Side-chain replacements in a minibinder against a bacterial aromatic-ring-hydroxylating dioxygenase

The target was a bacterial aromatic-ring-hydroxylating dioxygenase, or possibly one domain of it: MDALKSVTHDIYHEIEQTIYREARLICEENLREWIDTLIDKDILYQAVNRQLRFRKDNRYTGKDSTYSLNENYYYLEMRVRQSESPMQWTADPREIVRHFINNMEVYEGEKPGEYRVFTNCLVVRNRRIYEEMTYSYSRKDIWRRDGNGQLRLLHRLCDIDERFVTGKNLNFML

The starting design was a helical minibinder of 77 residues: GMLDYARMLLEQAEKLARFYREQLRKDPSFTPRDVMRLAFKEVREFMEEHGEKVDPEEERRLMEIVLPEFEEQLKQL

The predicted pose of the binder on its target:
Amino acid sequence: MDALKSVTHDIYHEIEQTIYREARLICEENLREWIDTLIDKDILYQAVNRQLRFRKDNRYTGKDSTYSLNENYYYLEMRVRQSESPMQWTADPREIVRHFINNMEVYEGEKPGEYRVFTNCLVVRNRRIYEEMTYSYSRKDIWRRDGNGQLRLLHRLCDIDERFVTGKNLNFML
Amino acid sequence: GMLDYARMLLEQAEKLARFYREQLRKDPSFTPRDVMRLAFKEVREFMEEHGEKVDPEEERRLMEIVLPEFEEQLKQL
Repeated sequence: MDALKSVTHDIYHEIEQTIYREARLICEENLREWIDTLIDKDILYQAVNRQLRFRKDNRYTGKDSTYSLNENYYYLEMRVRQSESPMQWTADPREIVRHFINNMEVYEGEKPGEYRVFTNCLVVRNRRIYEEMTYSYSRKDIWRRDGNGQLRLLHRLCDIDERFVTGKNLNFML
Repeated sequence: GMLDYARMLLEQAEKLARFYREQLRKDPSFTPRDVMRLAFKEVREFMEEHGEKVDPEEERRLMEIVLPEFEEQLKQL
């Protein structure tokens, strides 16, 4: 049982601004700045498909470890490096991705300078003239101050609302 | 490792296919193998930057696995 303790409105505002900056960096495909300025070196970045946890009579299966994303810093950097490749962004228009972040709750974490943050994310993806995809997911985050006092993402669990996860159609950044 | 990077590259197959088609317009002799050679060069560079050794035999074996998968995805894209 978690005792959730609120933060001050100044901390709430600071985290809100940080998360909106993150959303802008992702939309601009500035993933290098994202990883360099917002990601803790001890990051664990996870995504699960919600439907896998509510099958039939086994609503909480032993398959909770079925992650569509389960990345440490090394693998996130590998993905960022891929996004910087000329092979990934030449010639054709890029996929346009817009994140809308809302329903934010912020609580003190278990350690000083750590914060638990809950949000919902709505994503609109536009690929070519004829293809638009919209989906949603929830985020359970831990944000932690680094040695300079800057907030960095330490843990994110994305719980995806969609029944299907297609690797070809999803950016690793969700 | 190199296997993980190769898997991540295939997740981006649609972007790689667009790159292939653009290069093919410039050079009709350009091949899907050329795309994979460039991709594995990037993998090697990333691994070396992180202090990992790159085994040339492993790279060659992975190329022979990954290339047919990319070629199959090109048919669908």

The site lay along a target helix running from Tyr74 to Gln82 and continued over Ser85, Met87 and Gln88 toward Asp92, with Arg127 contributed by a strand. In the starting complex, binder helix 1 lay against target Tyr75, Met78, Arg79 and Gln82. Helix 2 covered Met87 and Gln88 and reached Arg127, while helix 3 ran from Met87 past Arg81 to Glu77 and Tyr74.

Every structure and outcome here was computed, and none was measured. Each variant was made from, and compared with, the working design, meaning the best design up to that point.

1. The replacements L9W, Q12N and E42D were together predicted to be beneficial. In binder helix 1, Leu9 had rested only on target Gln82, whereas Trp9 spread across Gln82, Ser85, Met87 and Gln88 and hydrogen-bonded to Gln82 through its backbone. Asn12, in the following loop, lay against target Gln88 as the glutamine had. In helix 3, shortening Glu42 to Asp exchanged contacts with target Ser85 and Met87 for a salt bridge to Arg81. Binder Glu45 also paired with that arginine, and binder Arg18 with target Asp92. Both the broad indole ring and the added charge pairing could have helped, but their shares could not be separated here. All three replacements were carried forward.

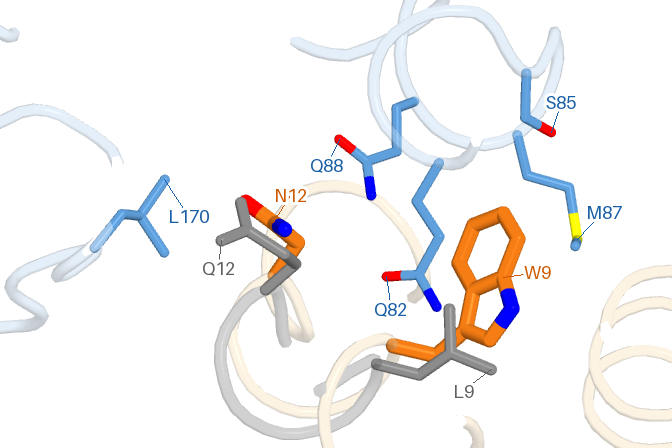
L9W and Q12N are shown near target Gln82, Ser85, Met87 and Gln88, with old side chains in gray, new ones in orange and target residues in blue. Here and below, any dashes link polar atoms that lie close in one sampled model; only those that persist from model to model count as bonds in the text.

2. K15N, in binder helix 2, was predicted to be beneficial. Lys15 had simply leaned against target Gln88. Asn15 kept that contact and added hydrogen bonds to both the side chain and the backbone of Gln88. A short amide can donate and accept hydrogen bonds with little flexibility to lose, which probably suited this spot better than a long, mobile lysine. Smaller packing gains appeared elsewhere, and the improvement came despite loss of the bridge from binder Arg18 to target Asp92. This variant became the working design.

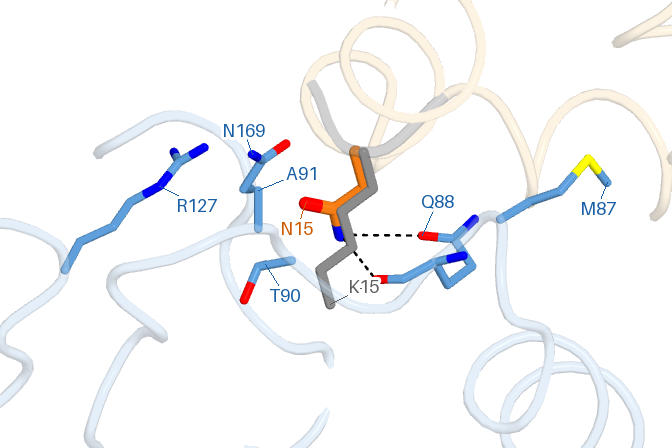
K15N is shown with target Met87, Gln88, Thr90 and Ala91.

3. Combining E11L in helix 1 with E49R in helix 3 was predicted to be deleterious. Binder Glu11 had formed a salt bridge with target Arg79, and the leucine only grazed Arg79 and Lys168. Binder Glu49 had paired with target Arg81, and the new arginine put a positive charge beside it instead. The likely cost was lost attraction compounded by repulsion, although neither replacement was tested alone. Both were discarded.

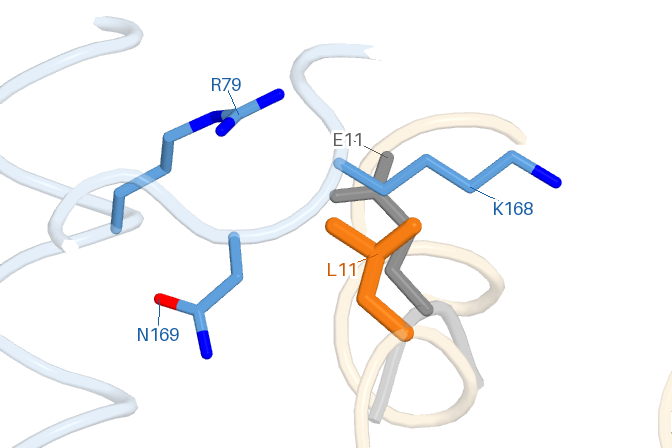
E11L is shown beside target Arg79, Lys168 and Asn169.

4. The variant carrying W9M, N12Q and N15K was predicted to be strongly deleterious. Binder Met9 made only a glancing contact with target Gln82, leaving the rest of the tryptophan's footprint behind. The restored Gln12 hardly reached the target, and the restored Lys15 gave up the hydrogen bonds to target Gln88. Binder Asp42 also shifted from target Arg81 to Ser85. The earlier result at position 15 suggested that lysine accounted for part of the loss, and removing the neighbouring ring plausibly added to it. The working design stood.

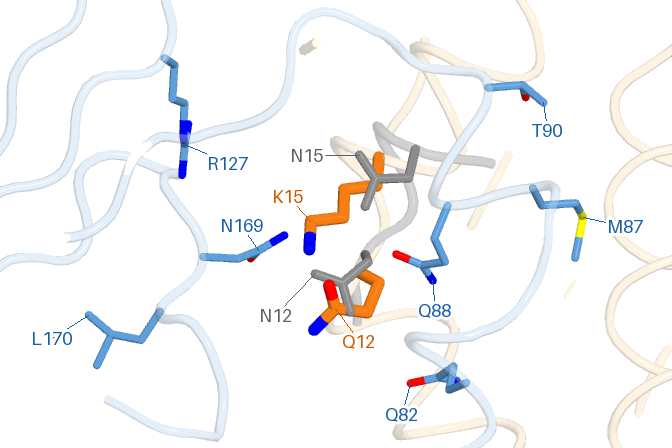
N15K and N12Q are shown with target Gln82, Met87, Gln88 and Thr90.

5. For A39V, in binder helix 3, the predicted effect was neutral. Alanine lay at the very edge of contact with target Met87, and so did valine, so the extra methyl groups apparently found little to bury. Binder Tyr5 shifted its packing from target Tyr74 and Tyr75 toward Gln82 without evident consequence. Ala39 was retained.

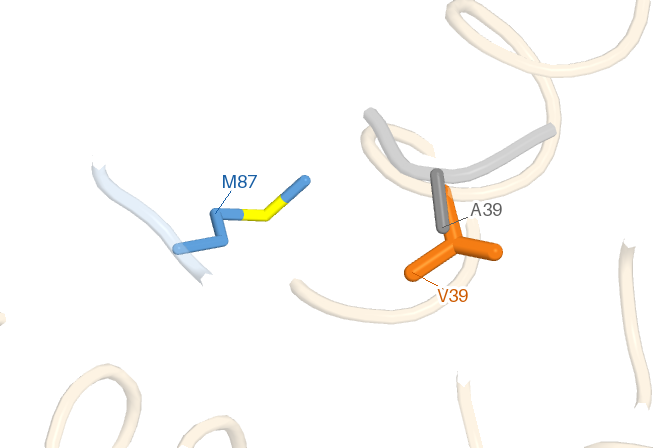
A39V is shown next to target Met87.

6. H50L, at the end of helix 3, was predicted to be neutral. Binder His50 had rested on target Tyr74 and hydrogen-bonded to Glu77. Leucine preserved the contact with the ring but could not make the polar one. Either that hydrogen bond was worth little, as is common where water competes, or nonpolar packing made up for it. The working design kept its histidine.

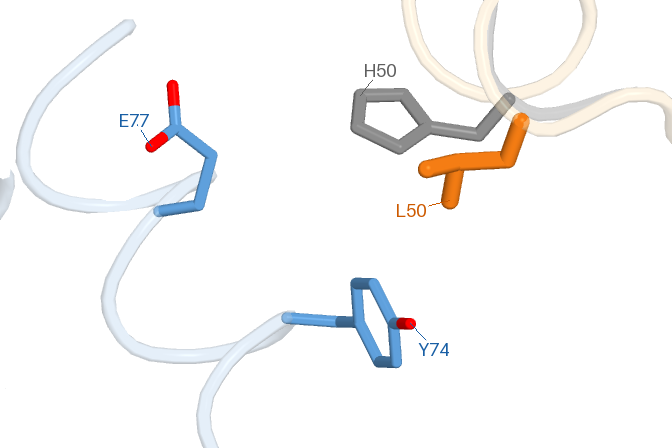
H50L is shown with target Tyr74 and Glu77.

7. H50D together with E52S was predicted to be deleterious. Binder Asp50 still touched target Tyr74, but it lost the hydrogen bond to Glu77 and brought a negative charge near that carboxylate. In the adjoining binder loop, Glu52 had both packed against and hydrogen-bonded to target Tyr74, while Ser52 made no lasting contact. Since leucine at position 50 had shed the Glu77 bond without penalty, charge repulsion or the looser hold on Tyr74 seemed the likelier cause. Neither replacement was kept.

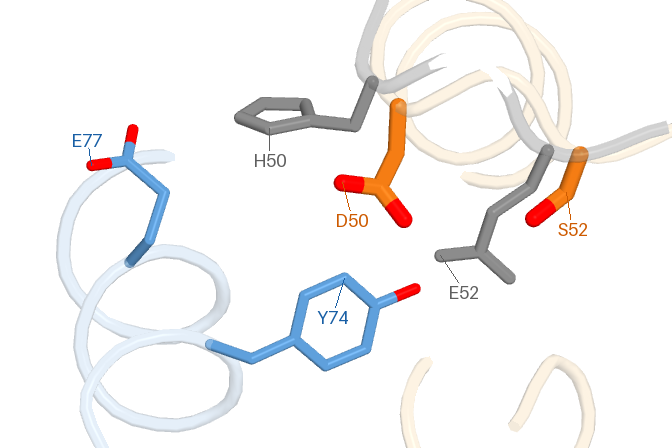
H50D and E52S are shown beside target Tyr74 and Glu77.

8. Three replacements along helix 3, L38I, F46W and H50S, were jointly predicted to be deleterious. Binder Ile38 met target Met87 as the leucine had, and Trp46 covered the same target residues as Phe46, namely Tyr74, Glu77, Met78 and Arg81. The larger ring thus found no new partner, while Ser50 let go of both Tyr74 and Glu77. A side chain too small at position 50 was the most visible explanation, but a poorer fit at 38 or 46 could not be excluded. The variant was set aside.

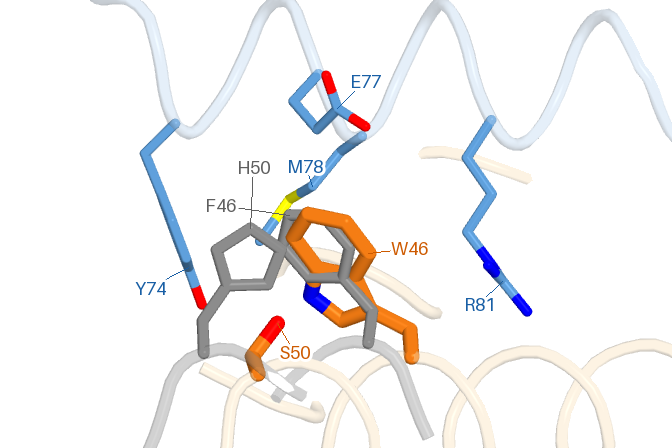
F46W and H50S are shown against target Tyr74, Glu77, Met78 and Arg81.

9. On its own, W9Y was predicted to be neutral. Binder Tyr9 still lay across target Gln82, Met87 and Gln88 and kept the backbone hydrogen bond to Gln82. It lacked the contact with Ser85 and a backbone hydrogen bond to Gln88 that Trp9 made in the working design. A smaller aromatic ring therefore seemed sufficient, suggesting that a flat face over this patch mattered more than the indole itself. Trp9 stayed in place.

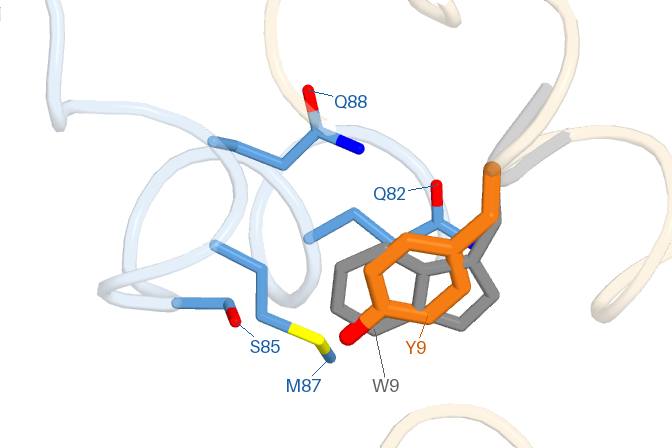
W9Y is shown with target Gln82, Ser85, Met87 and Gln88.

10. The combination of R18G, E45D and E49G was predicted to be deleterious. In binder helix 2, Arg18 had lain against target Ala91, whereas glycine only brushed Thr90. In helix 3, Glu45 and Glu49 had each formed a salt bridge with target Arg81; the shorter Asp45 scarcely reached it, and Gly49 had nothing to offer it. Weaker pairing around Arg81 probably contributed, and glycines may also have destabilized the helices by freeing the backbone. None of the three was carried forward.

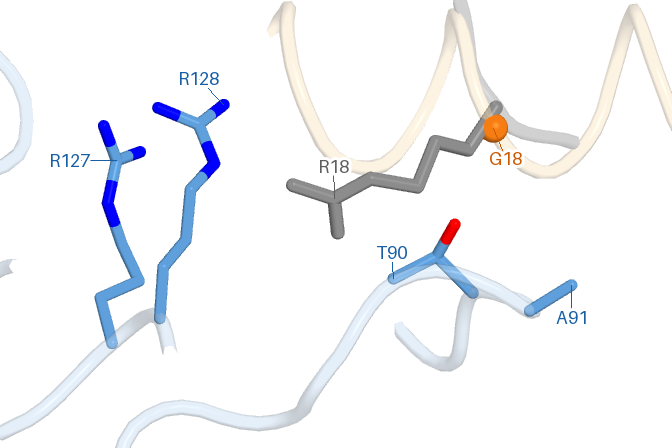
R18G is shown near target Thr90, Ala91, Arg127 and Arg128.

11. E14T and F19I, both in helix 2, were together predicted to be strongly deleterious. In the working design, binder Glu14 formed a salt bridge with target Arg127 and a hydrogen bond to Asn169, and binder Phe19 rested on target Met87. The variant could not be placed on the target with confidence, so its contacts could not be read. Threonine removed the charge and isoleucine the ring, and both are branched close to the backbone, which can be awkward in a helix. Any of these might have mattered, and the working design was unchanged.

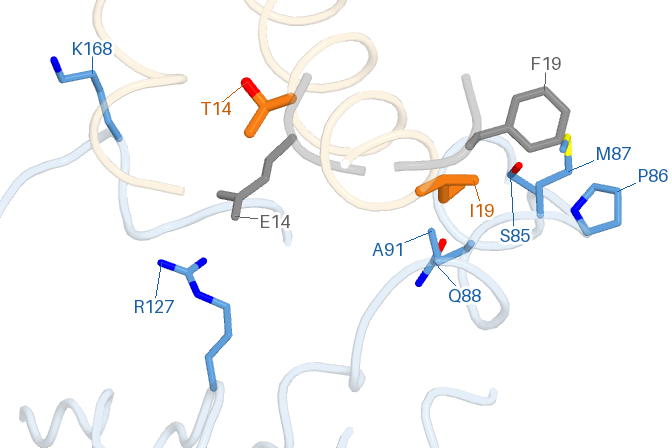
F19I and E14T are shown with target Met87, Gln88, Arg127 and Lys168.

12. Pairing E14V with E49Q was predicted to be strongly deleterious. Neither new side chain held a stable contact, so the binder lost its salt bridges from position 14 to target Arg127 and from position 49 to target Arg81. Binder Asn15 also lost its bond to the backbone of target Gln88, and a renewed bridge from binder Arg18 to target Asp92 did not compensate. Glutamine is nearly the shape of glutamate, which pointed to charge as the basis of the contact at 49, though the penalty could not be divided between the positions. Both glutamates were retained.

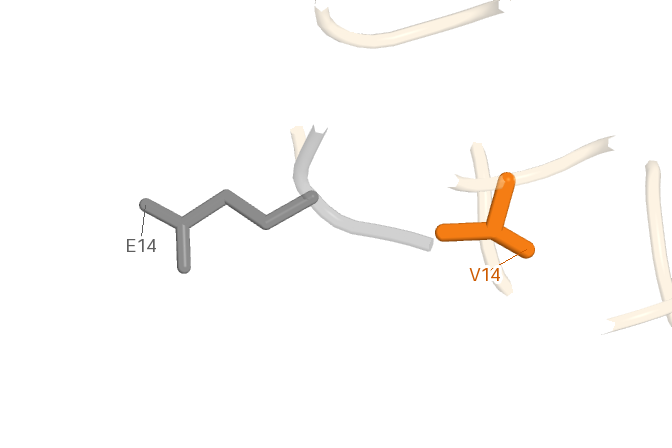
E14V is shown with the old binder laid onto the new pose and no target residue close enough to be drawn.

13. With W9Y and D42E together, the predicted outcome was neutral. Binder Tyr9 covered target Gln82 and Met87, while Glu42 left target Arg81 and resumed its original contacts with Ser85 and Met87. Because W9Y alone had also been neutral, the two acids at 42 appeared roughly interchangeable, each with its own partners. That made D42E a less likely source of the gain in the first variant. The working design kept Trp9 and Asp42.

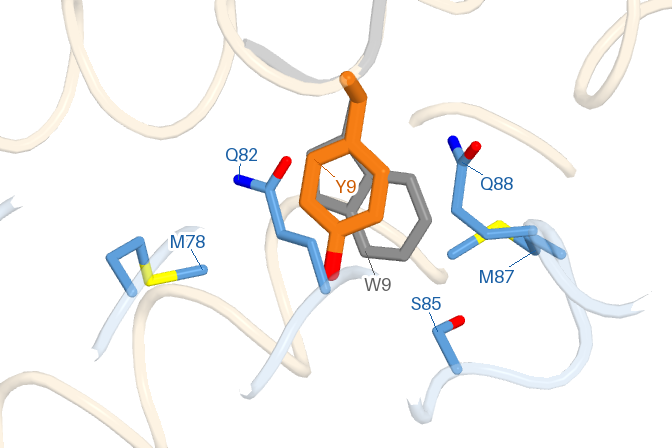
W9Y is shown among target Met78, Gln82, Ser85, Met87 and Gln88.

14. E14R, F19L and D42N were collectively predicted to be strongly deleterious. No reliable binding arrangement emerged, leaving only the old contacts to reason from. The replacements reversed the binder charge facing target Arg127, removed the aromatic ring on target Met87 and neutralized a partner of target Arg81. Every variant lacking Glu14 had now fared very badly, which made that position the leading suspect, although it had never been changed alone. The variant was dropped.

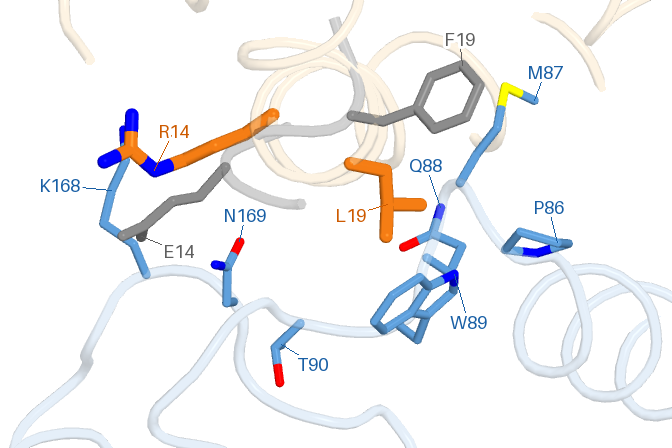
E14R and F19L are shown with the variant laid onto the earlier design's pose, near target Pro86, Met87, Gln88, Lys168 and Asn169.

15. G1S and Y5L, at the binder's amino terminus and in helix 1, were together predicted to be beneficial. Gly1 had only skimmed target Tyr75, whereas Ser1 hydrogen-bonded to it through the backbone. Leu5 kept the tyrosine's packing against target Tyr74, Tyr75 and Met78, without the backbone bond to Gln82. Hydrogen bonds from binder Asp4, Trp9 and Glu14 to target Tyr75, Gln82 and Asn169, respectively, also disappeared, so the contacts did not readily explain the gain. Leucine may have fitted the nonpolar patch better or steadied the helix, but its effect was not isolated. Both replacements were adopted.

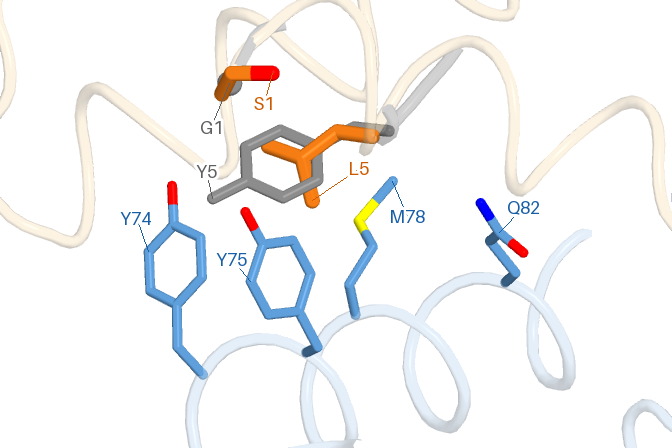
Y5L and G1S are shown with target Tyr74, Tyr75, Met78 and Gln82.

The best design overall was variant 15, which carried G1S, Y5L, L9W, Q12N, K15N and E42D. It was predicted to be far better than the start, and its interface was modelled with confidence.

Its sequence was: SMLDLARMWLENAENLARFYREQLRKDPSFTPRDVMRLAFKDVREFMEEHGEKVDPEEERRLMEIVLPEFEEQLKQL

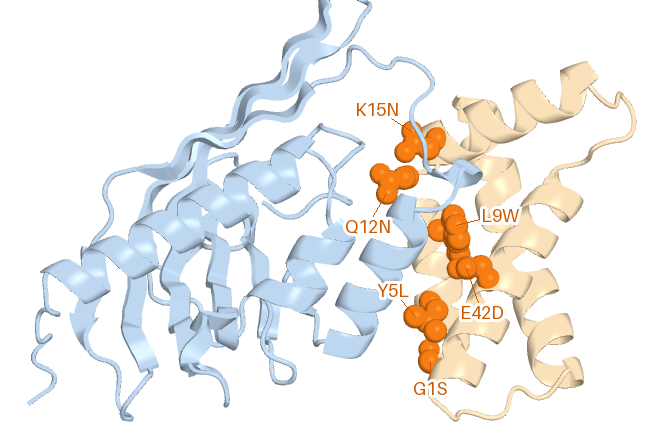
The whole final complex is shown with the target in pale blue, the binder in pale orange and the side chains that differ from the start as orange spheres.

At the centre of this site, the predictions favored an aromatic ring at binder position 9, either Trp or Tyr, lying across target Gln82 and Met87. Beside it they favored Asn15 hydrogen-bonded to target Gln88, the only improvement traced to a single replacement. Nonpolar binder residues completed the core, with Leu5, Met8 and Phe46 around target Met78 and the neighbouring tyrosines, and Leu16, Phe19 and Leu38 around target Met87, although their individual contributions were not established.

Around that core, the predictions favored acids facing the target's arginines: binder Glu14 for Arg127, Glu11 for Arg79, and Glu45 and Glu49 for Arg81. Position 42 accepted Asp or Glu, position 39 Ala or Val, and position 50 His or Leu against target Tyr74. The changes to avoid, all inferred from combined replacements, were removing or reversing those negative charges, especially at Glu14, giving up the ring at 9 together with Asn15, loosening the hold of positions 50 and 52 on Tyr74, and putting glycine into the contacting helices.